Interviewer: The target is a DNA-binding phage zinc finger domain-containing protein from Alphaproteobacteria.

Target sequence: MPDFTAHRHPALAVSCPICGEDCGHWCRTRNGRTAGDLHDARQAEADRQFIEQHGYGAAMVHAASGWLVDPRGCARD

Starting antibody Fv: VH: QVQLVQSGAEVKKPGSSVKVSCKVSGGSISSRYYNWVRQAPGQGLEWMGRILPSDGDTNYAQKFQGRVTITADESTSTAYMELSSLRSEDTAVYYCARMEGYGRLGIWGQGTMVTVSS VL: DIQMTQSPSSLSASVGDRVTITCQASQDIDDDLNWYQHKPGKAPNLLISDADDLQTGVPSRFSGSGSGTHFTFTISSLQPEDIATYYCQHYDIDKPSTFGQGTKLEIK

Designer: Every structure and binding change here is a computed prediction, and none has been confirmed by measurement.

Interviewer: Numbering each chain sequentially, what happens with heavy Ser54 to Lys plus heavy Glu100 to Tyr?

Designer: Ser54 hydrogen-bonds to target Glu45, while Glu100 grazes target Cys19 and Gly20. Predicted affinity is much lower. No reliable pose emerges, so neither swap can be singled out.

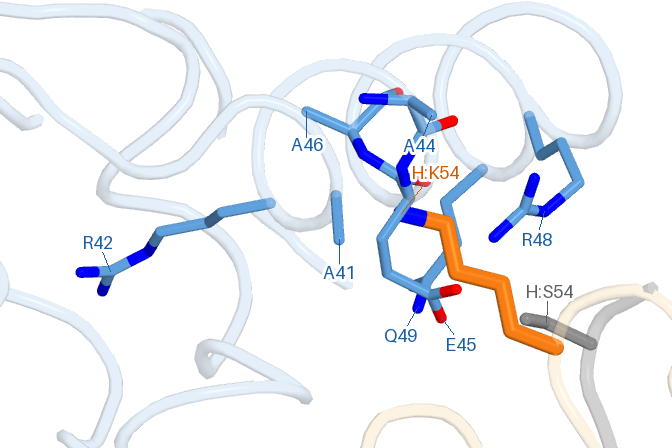
Heavy Ser54 to Lys, overlaid on the earlier pose near target Glu45 and Arg48, with the old side chain gray, the new orange and the target blue. Each close-up shows one of several predicted models, with close polar atoms joined by dashes; only those that persist from model to model count as bonds in the text.

Interviewer: What about light Asp32 to Tyr with light Tyr91 to Thr?

Designer: Asp32 forms a salt bridge with target Arg30, and Tyr91 has no stable contact. Predicted affinity is higher, making this the current lead. Tyr32 packs against Arg30, Thr91 brushes it, and heavy Ser54 gains a hydrogen bond to target Arg48. An aromatic ring may suit arginine's flat end, though either swap could be responsible.

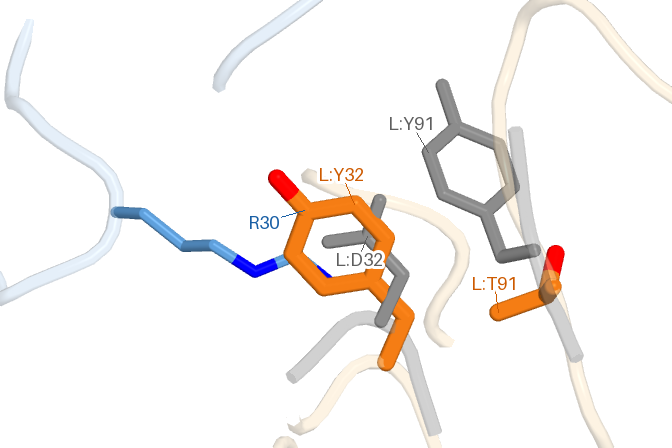
Light Asp32 to Tyr and Tyr91 to Thr beside target Arg30.

Interviewer: And heavy Ser31 to Pro with light Asp50 to Glu?

Designer: Ser31 rests on target Ser15 and Glu45 and hydrogen-bonds to Glu45 and Gln49. Asp50 pairs with target Arg30. This design has lower predicted affinity. Glu50 keeps the salt bridge, but proline, lacking a hydroxyl and a backbone NH, loses Ser31's hydrogen bonds, a plausible cost. Target Arg48 also loses its bonds to heavy Ser54 and Asp55, pairing with heavy Glu74 instead.

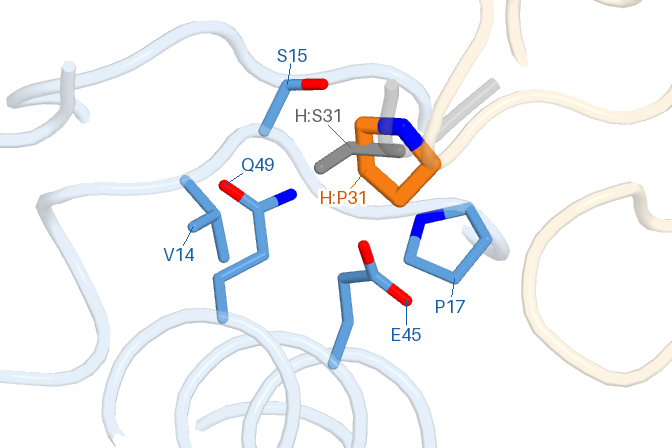
Heavy Ser31 to Pro near target Ser15, Glu45 and Gln49.

Interviewer: How does heavy Ser54 to Gln fare with heavy Glu100 to Leu?

Designer: In the current lead, Ser54 bonds to target Glu45 and Arg48, and Glu100 skims target Gly20. Predicted affinity is far lower, with no dependable pose. Both failed designs that alter Ser54 also remove Glu100, so the cause is unresolved.

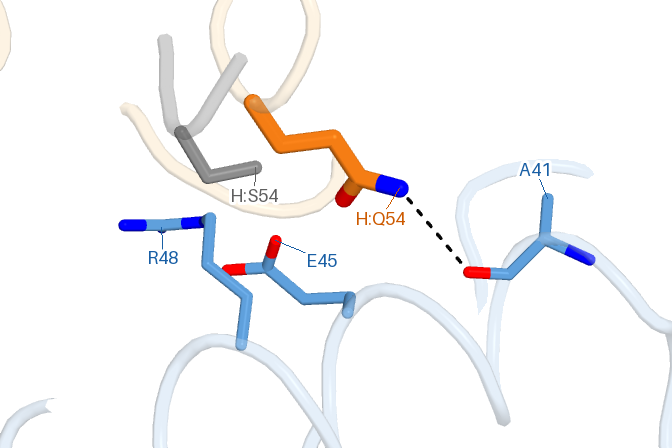
Heavy Ser54 to Gln near target Glu45 and Arg48.

Interviewer: Take heavy Tyr33 to Ile and light Asp50 to Tyr.

Designer: Tyr33 lies against target Pro17, and Asp50 makes its salt bridge with target Arg30. Much lower affinity is predicted. Ile33 hardly reaches Pro17, and Tyr50 touches Arg30 without a charge, although light Asp31 picks up a salt bridge there. Heavy Ser31, Ser54 and Tyr102 each lose a hydrogen bond, suggesting the whole fit loosens.

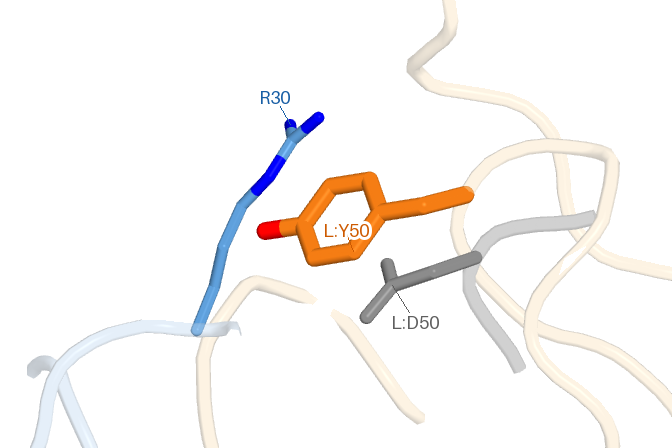
Light Asp50 to Tyr beside target Arg30.

Interviewer: What of light Tyr32 to Trp with light Ile93 to Leu?

Designer: Tyr32 packs against target Arg30, and Ile93 against target Ile18. Predicted affinity is about the same, so the current lead stays. Trp32 still covers Arg30, and light Thr91 gains a hydrogen bond to it, while Leu93 only grazes Ile18. Either ring seems acceptable at 32.

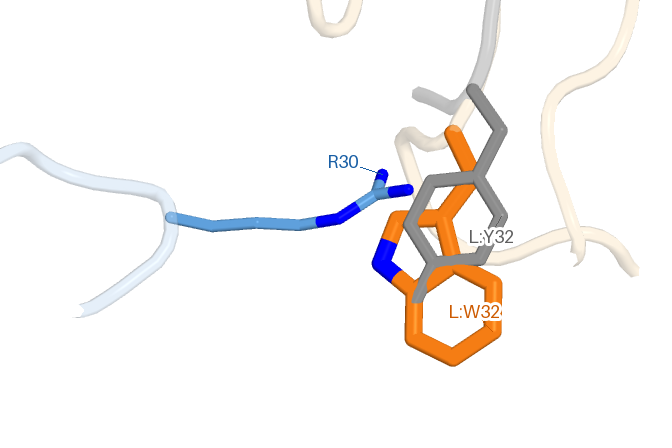
Light Tyr32 to Trp beside target Arg30.

Interviewer: And heavy Gly101 to Lys alone?

Designer: Gly101 lightly touches target Ile18, Cys19 and Gly20. Predicted affinity is far lower. Lysine does pack against Cys19, but a long, charged side chain is probably hard to accommodate so close to this loop.

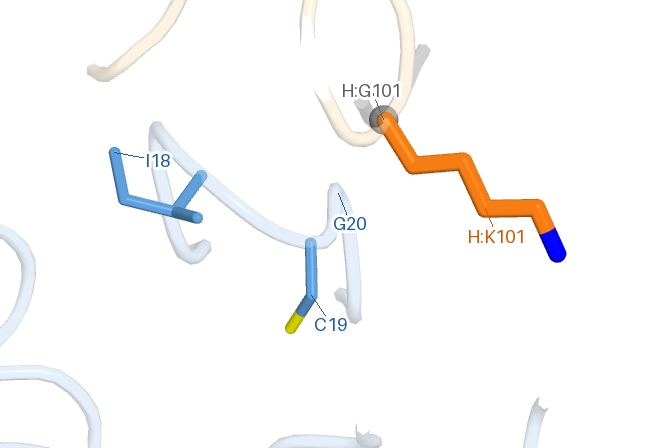
Heavy Gly101 to Lys beside target Ile18, Cys19 and Gly20.

Interviewer: Suppose heavy Gly101 to Val comes with light Tyr32 to Trp.

Designer: The glycine borders that same target loop, and the tyrosine covers target Arg30. Predicted affinity is much lower, and the pose is uncertain. Since Trp32 was tolerated earlier, suspicion falls on the branched valine crowding the loop.

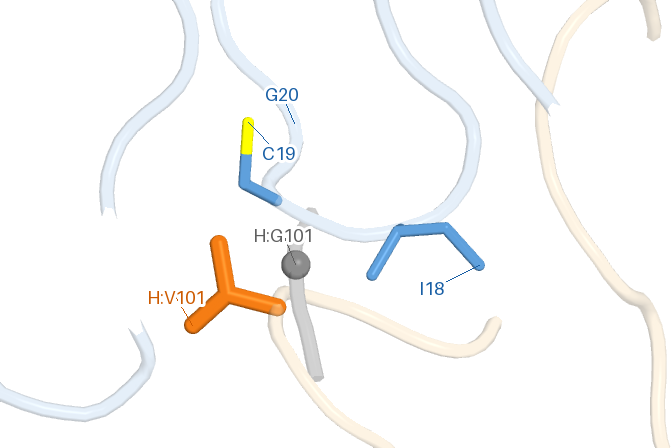
Heavy Gly101 to Val beside target Ile18, Cys19 and Gly20.

Interviewer: What do heavy Ser30 to Thr and heavy Tyr102 to Trp do?

Designer: Ser30 brushes target Glu45 and Gln49. Tyr102 packs against target Ile18, Cys19, Thr29 and Arg30, hydrogen-bonding to His39 and the backbones of Ile18, Arg28 and Arg30. Predicted affinity is essentially unchanged, and neither swap is kept. Thr30 remains marginal. Trp102 loses the bonds to Arg28 and His39 but adds packing against His39, which may compensate.

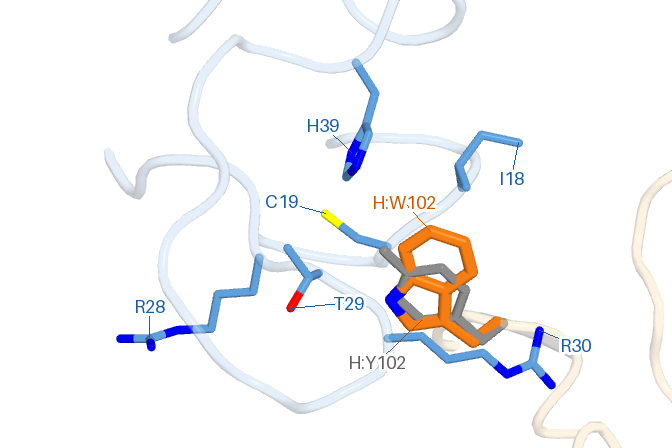
Heavy Tyr102 to Trp among target Ile18, Cys19, Arg30 and His39.

Interviewer: How about heavy Ser31 to Asp with heavy Tyr102 to Lys?

Designer: Ser31 bonds to target Glu45 and Gln49, and Tyr102 fills the site between target Ile18 and Arg30. The design gives far lower predicted affinity and no trustworthy pose. Like charges could contribute in both places, with aspartate near Glu45 and lysine near Arg30.

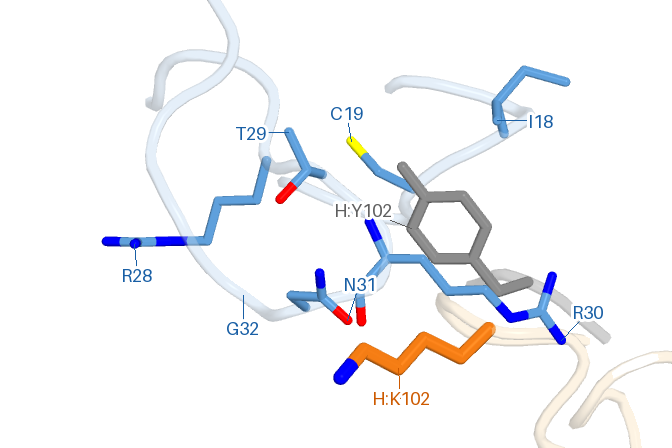
Heavy Tyr102 to Lys, overlaid on the earlier pose near target Ile18, Arg28 and Arg30.

Interviewer: And heavy Ser54 to Arg with heavy Gly101 to Lys?

Designer: Ser54 links target Glu45 and Arg48, while Gly101 skirts target Ile18 through Gly20. Predicted affinity is much lower, without a settled pose. Lys101 was damaging alone, so this says little about Arg54.

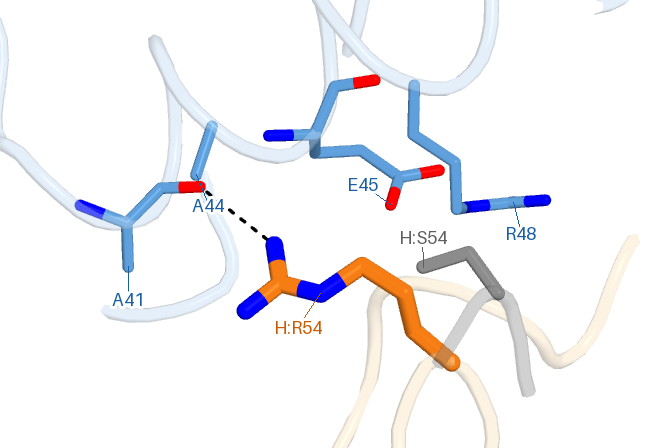
Heavy Ser54 to Arg near target Glu45 and Arg48.

Interviewer: What follows from heavy Ser31 to Asn plus heavy Glu100 to His?

Designer: Ser31 holds target Glu45 and Gln49, whereas Glu100 just reaches target Gly20. Affinity is predicted to be far lower, and no convincing pose appears. Asparagine may fit poorly, or Glu100 may support its own loop in ways target contacts don't reveal.

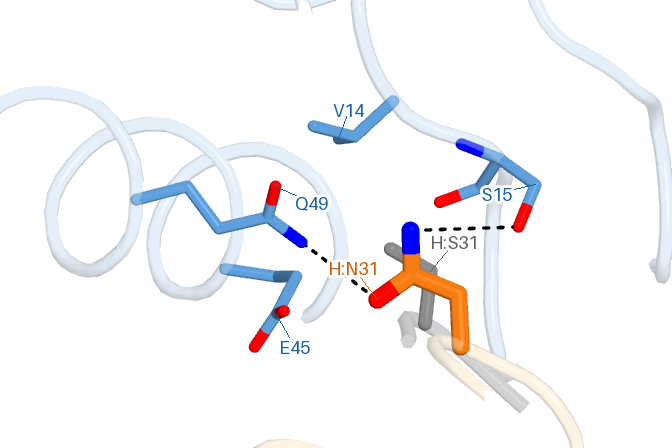
Heavy Ser31 to Asn near target Ser15, Glu45 and Gln49.

Interviewer: What about heavy Ser30 to Leu by itself?

Designer: Ser30 makes only glancing contact with target Glu45 and Gln49. Predicted affinity is higher, and this becomes the current lead. Leucine packs against Gln49, apparently reaching a helix surface that serine and threonine are too short to cover.

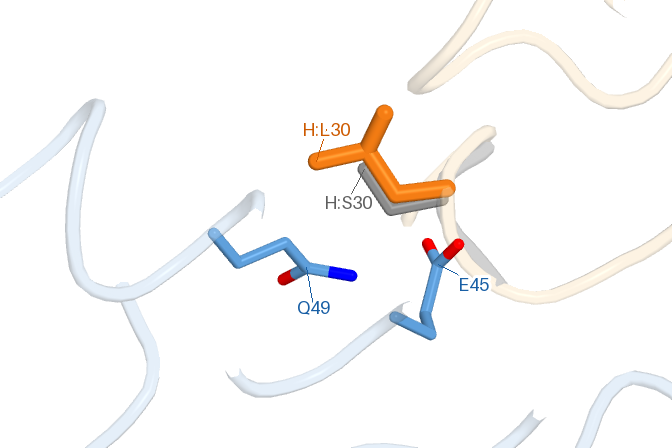
Heavy Ser30 to Leu near target Glu45 and Gln49.

Interviewer: And heavy Gly101 to Ala?

Designer: Gly101 still grazes target Ile18, Cys19 and Gly20. Predicted affinity holds about level, leaving the current lead in place. Alanine packs against Cys19, so there seems to be room for a methyl group, with no clear reward.

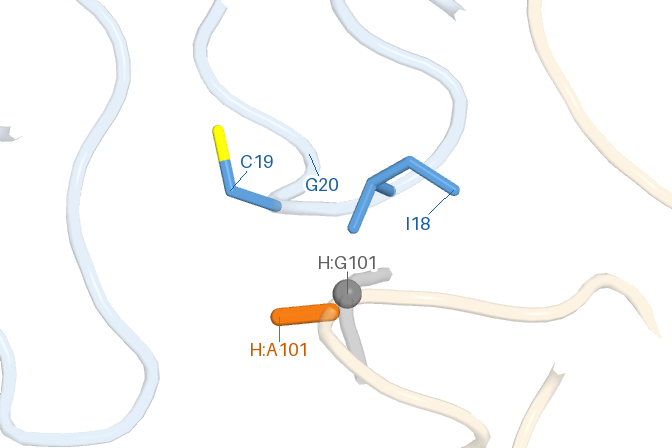
Heavy Gly101 to Ala beside target Ile18, Cys19 and Gly20.

Interviewer: Consider heavy Leu52 to Val with heavy Tyr102 to Phe.

Designer: Leu52 skims target Pro17, Glu45 and Arg48, and Tyr102 has its network around target Arg30 and His39. Predicted affinity is far lower, with no reliable pose. Phenylalanine lacks both tyrosine's hydroxyl and tryptophan's extra surface, which may matter, but the shorter Val52 could also be responsible.

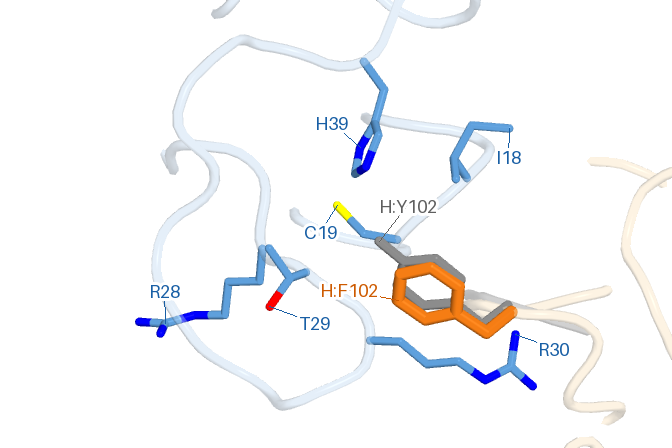
Heavy Tyr102 to Phe among target Ile18, Cys19, Arg30 and His39.

Interviewer: What happens with heavy Gly101 to Arg and light Tyr32 to Asp?

Designer: Gly101 sits by target Cys19, and Tyr32 against target Arg30. Much lower predicted affinity results. Arg101 packs on Cys19, and Asp32 regains its original salt bridge. Arginine probably crowds the loop as lysine seems to, and losing the ring may add to the cost.

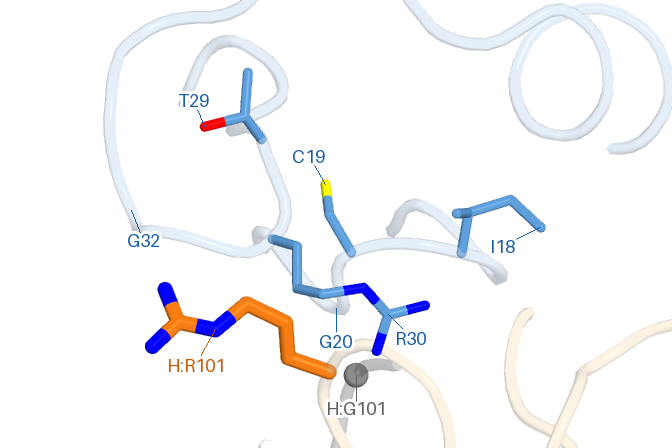
Heavy Gly101 to Arg near target Ile18, Cys19, Gly20 and Arg30.

Interviewer: And heavy Met99 to Asp with heavy Gly101 to Ala?

Designer: Met99 has no lasting target contact, and Gly101 lightly touches target Ile18 through Gly20. Predicted affinity is higher, so this becomes the current lead. Ala101 packs against Cys19, while Asp99 makes no stable target contact either. Alanine alone changed little, which points to Asp99, perhaps together with it. The contacts don't explain why.

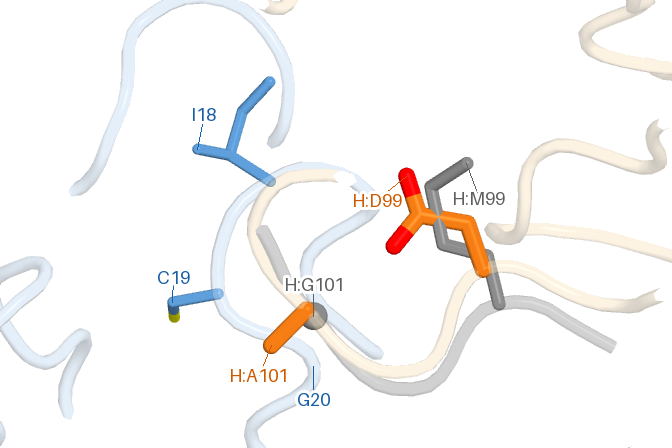
Heavy Gly101 to Ala and Met99 to Asp, with target Ile18, Cys19 and Gly20.

Interviewer: Which design is best overall?

Designer: That last one, with a confidently modelled interface and far higher predicted affinity than the start. It carries heavy Leu30, Asp99 and Ala101, and light Tyr32 and Thr91.

Its sequence is: VH: QVQLVQSGAEVKKPGSSVKVSCKVSGGSILSRYYNWVRQAPGQGLEWMGRILPSDGDTNYAQKFQGRVTITADESTSTAYMELSSLRSEDTAVYYCARDEAYGRLGIWGQGTMVTVSS VL: DIQMTQSPSSLSASVGDRVTITCQASQDIDDYLNWYQHKPGKAPNLLISDADDLQTGVPSRFSGSGSGTHFTFTISSLQPEDIATYYCQHTDIDKPSTFGQGTKLEIK

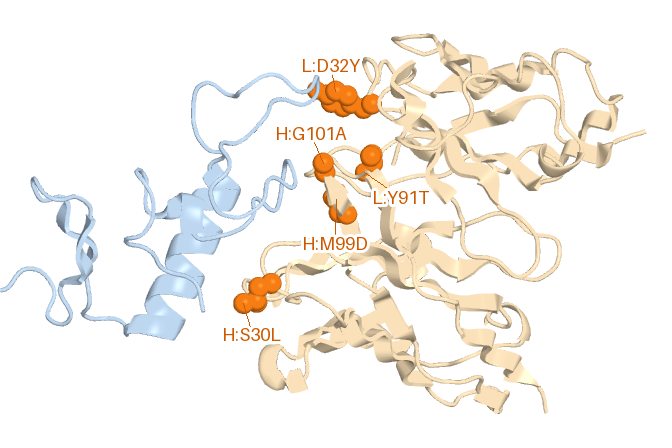
The final complex, with the target pale blue, the binder pale orange and side chains changed from the start as orange spheres.

Interviewer: What does this target want from a binder?

Designer: Along the target's loops, the predictions favor tyrosine or tryptophan at heavy 102 and glycine or alanine at heavy 101. Target Arg30 suits an aromatic ring at light 32 and aspartate at light 50. Heavy Tyr33 covers target Pro17, heavy Arg32 pairs with target Asp22, and light Ile93 meets target Ile18.

On the target's helix, they favor small hydrogen-bonding serines at heavy 31 and 54, facing Glu45, Gln49 and Arg48, and leucine at heavy 30 against Gln49. Away from direct contact, they favor heavy Asp99 alongside Ala101.

They argue against anything larger than alanine at heavy 101. Replacing heavy Ser31, Ser54 or Glu100, or putting lysine or phenylalanine at heavy 102, also looks risky, though those swaps appear only in pairs.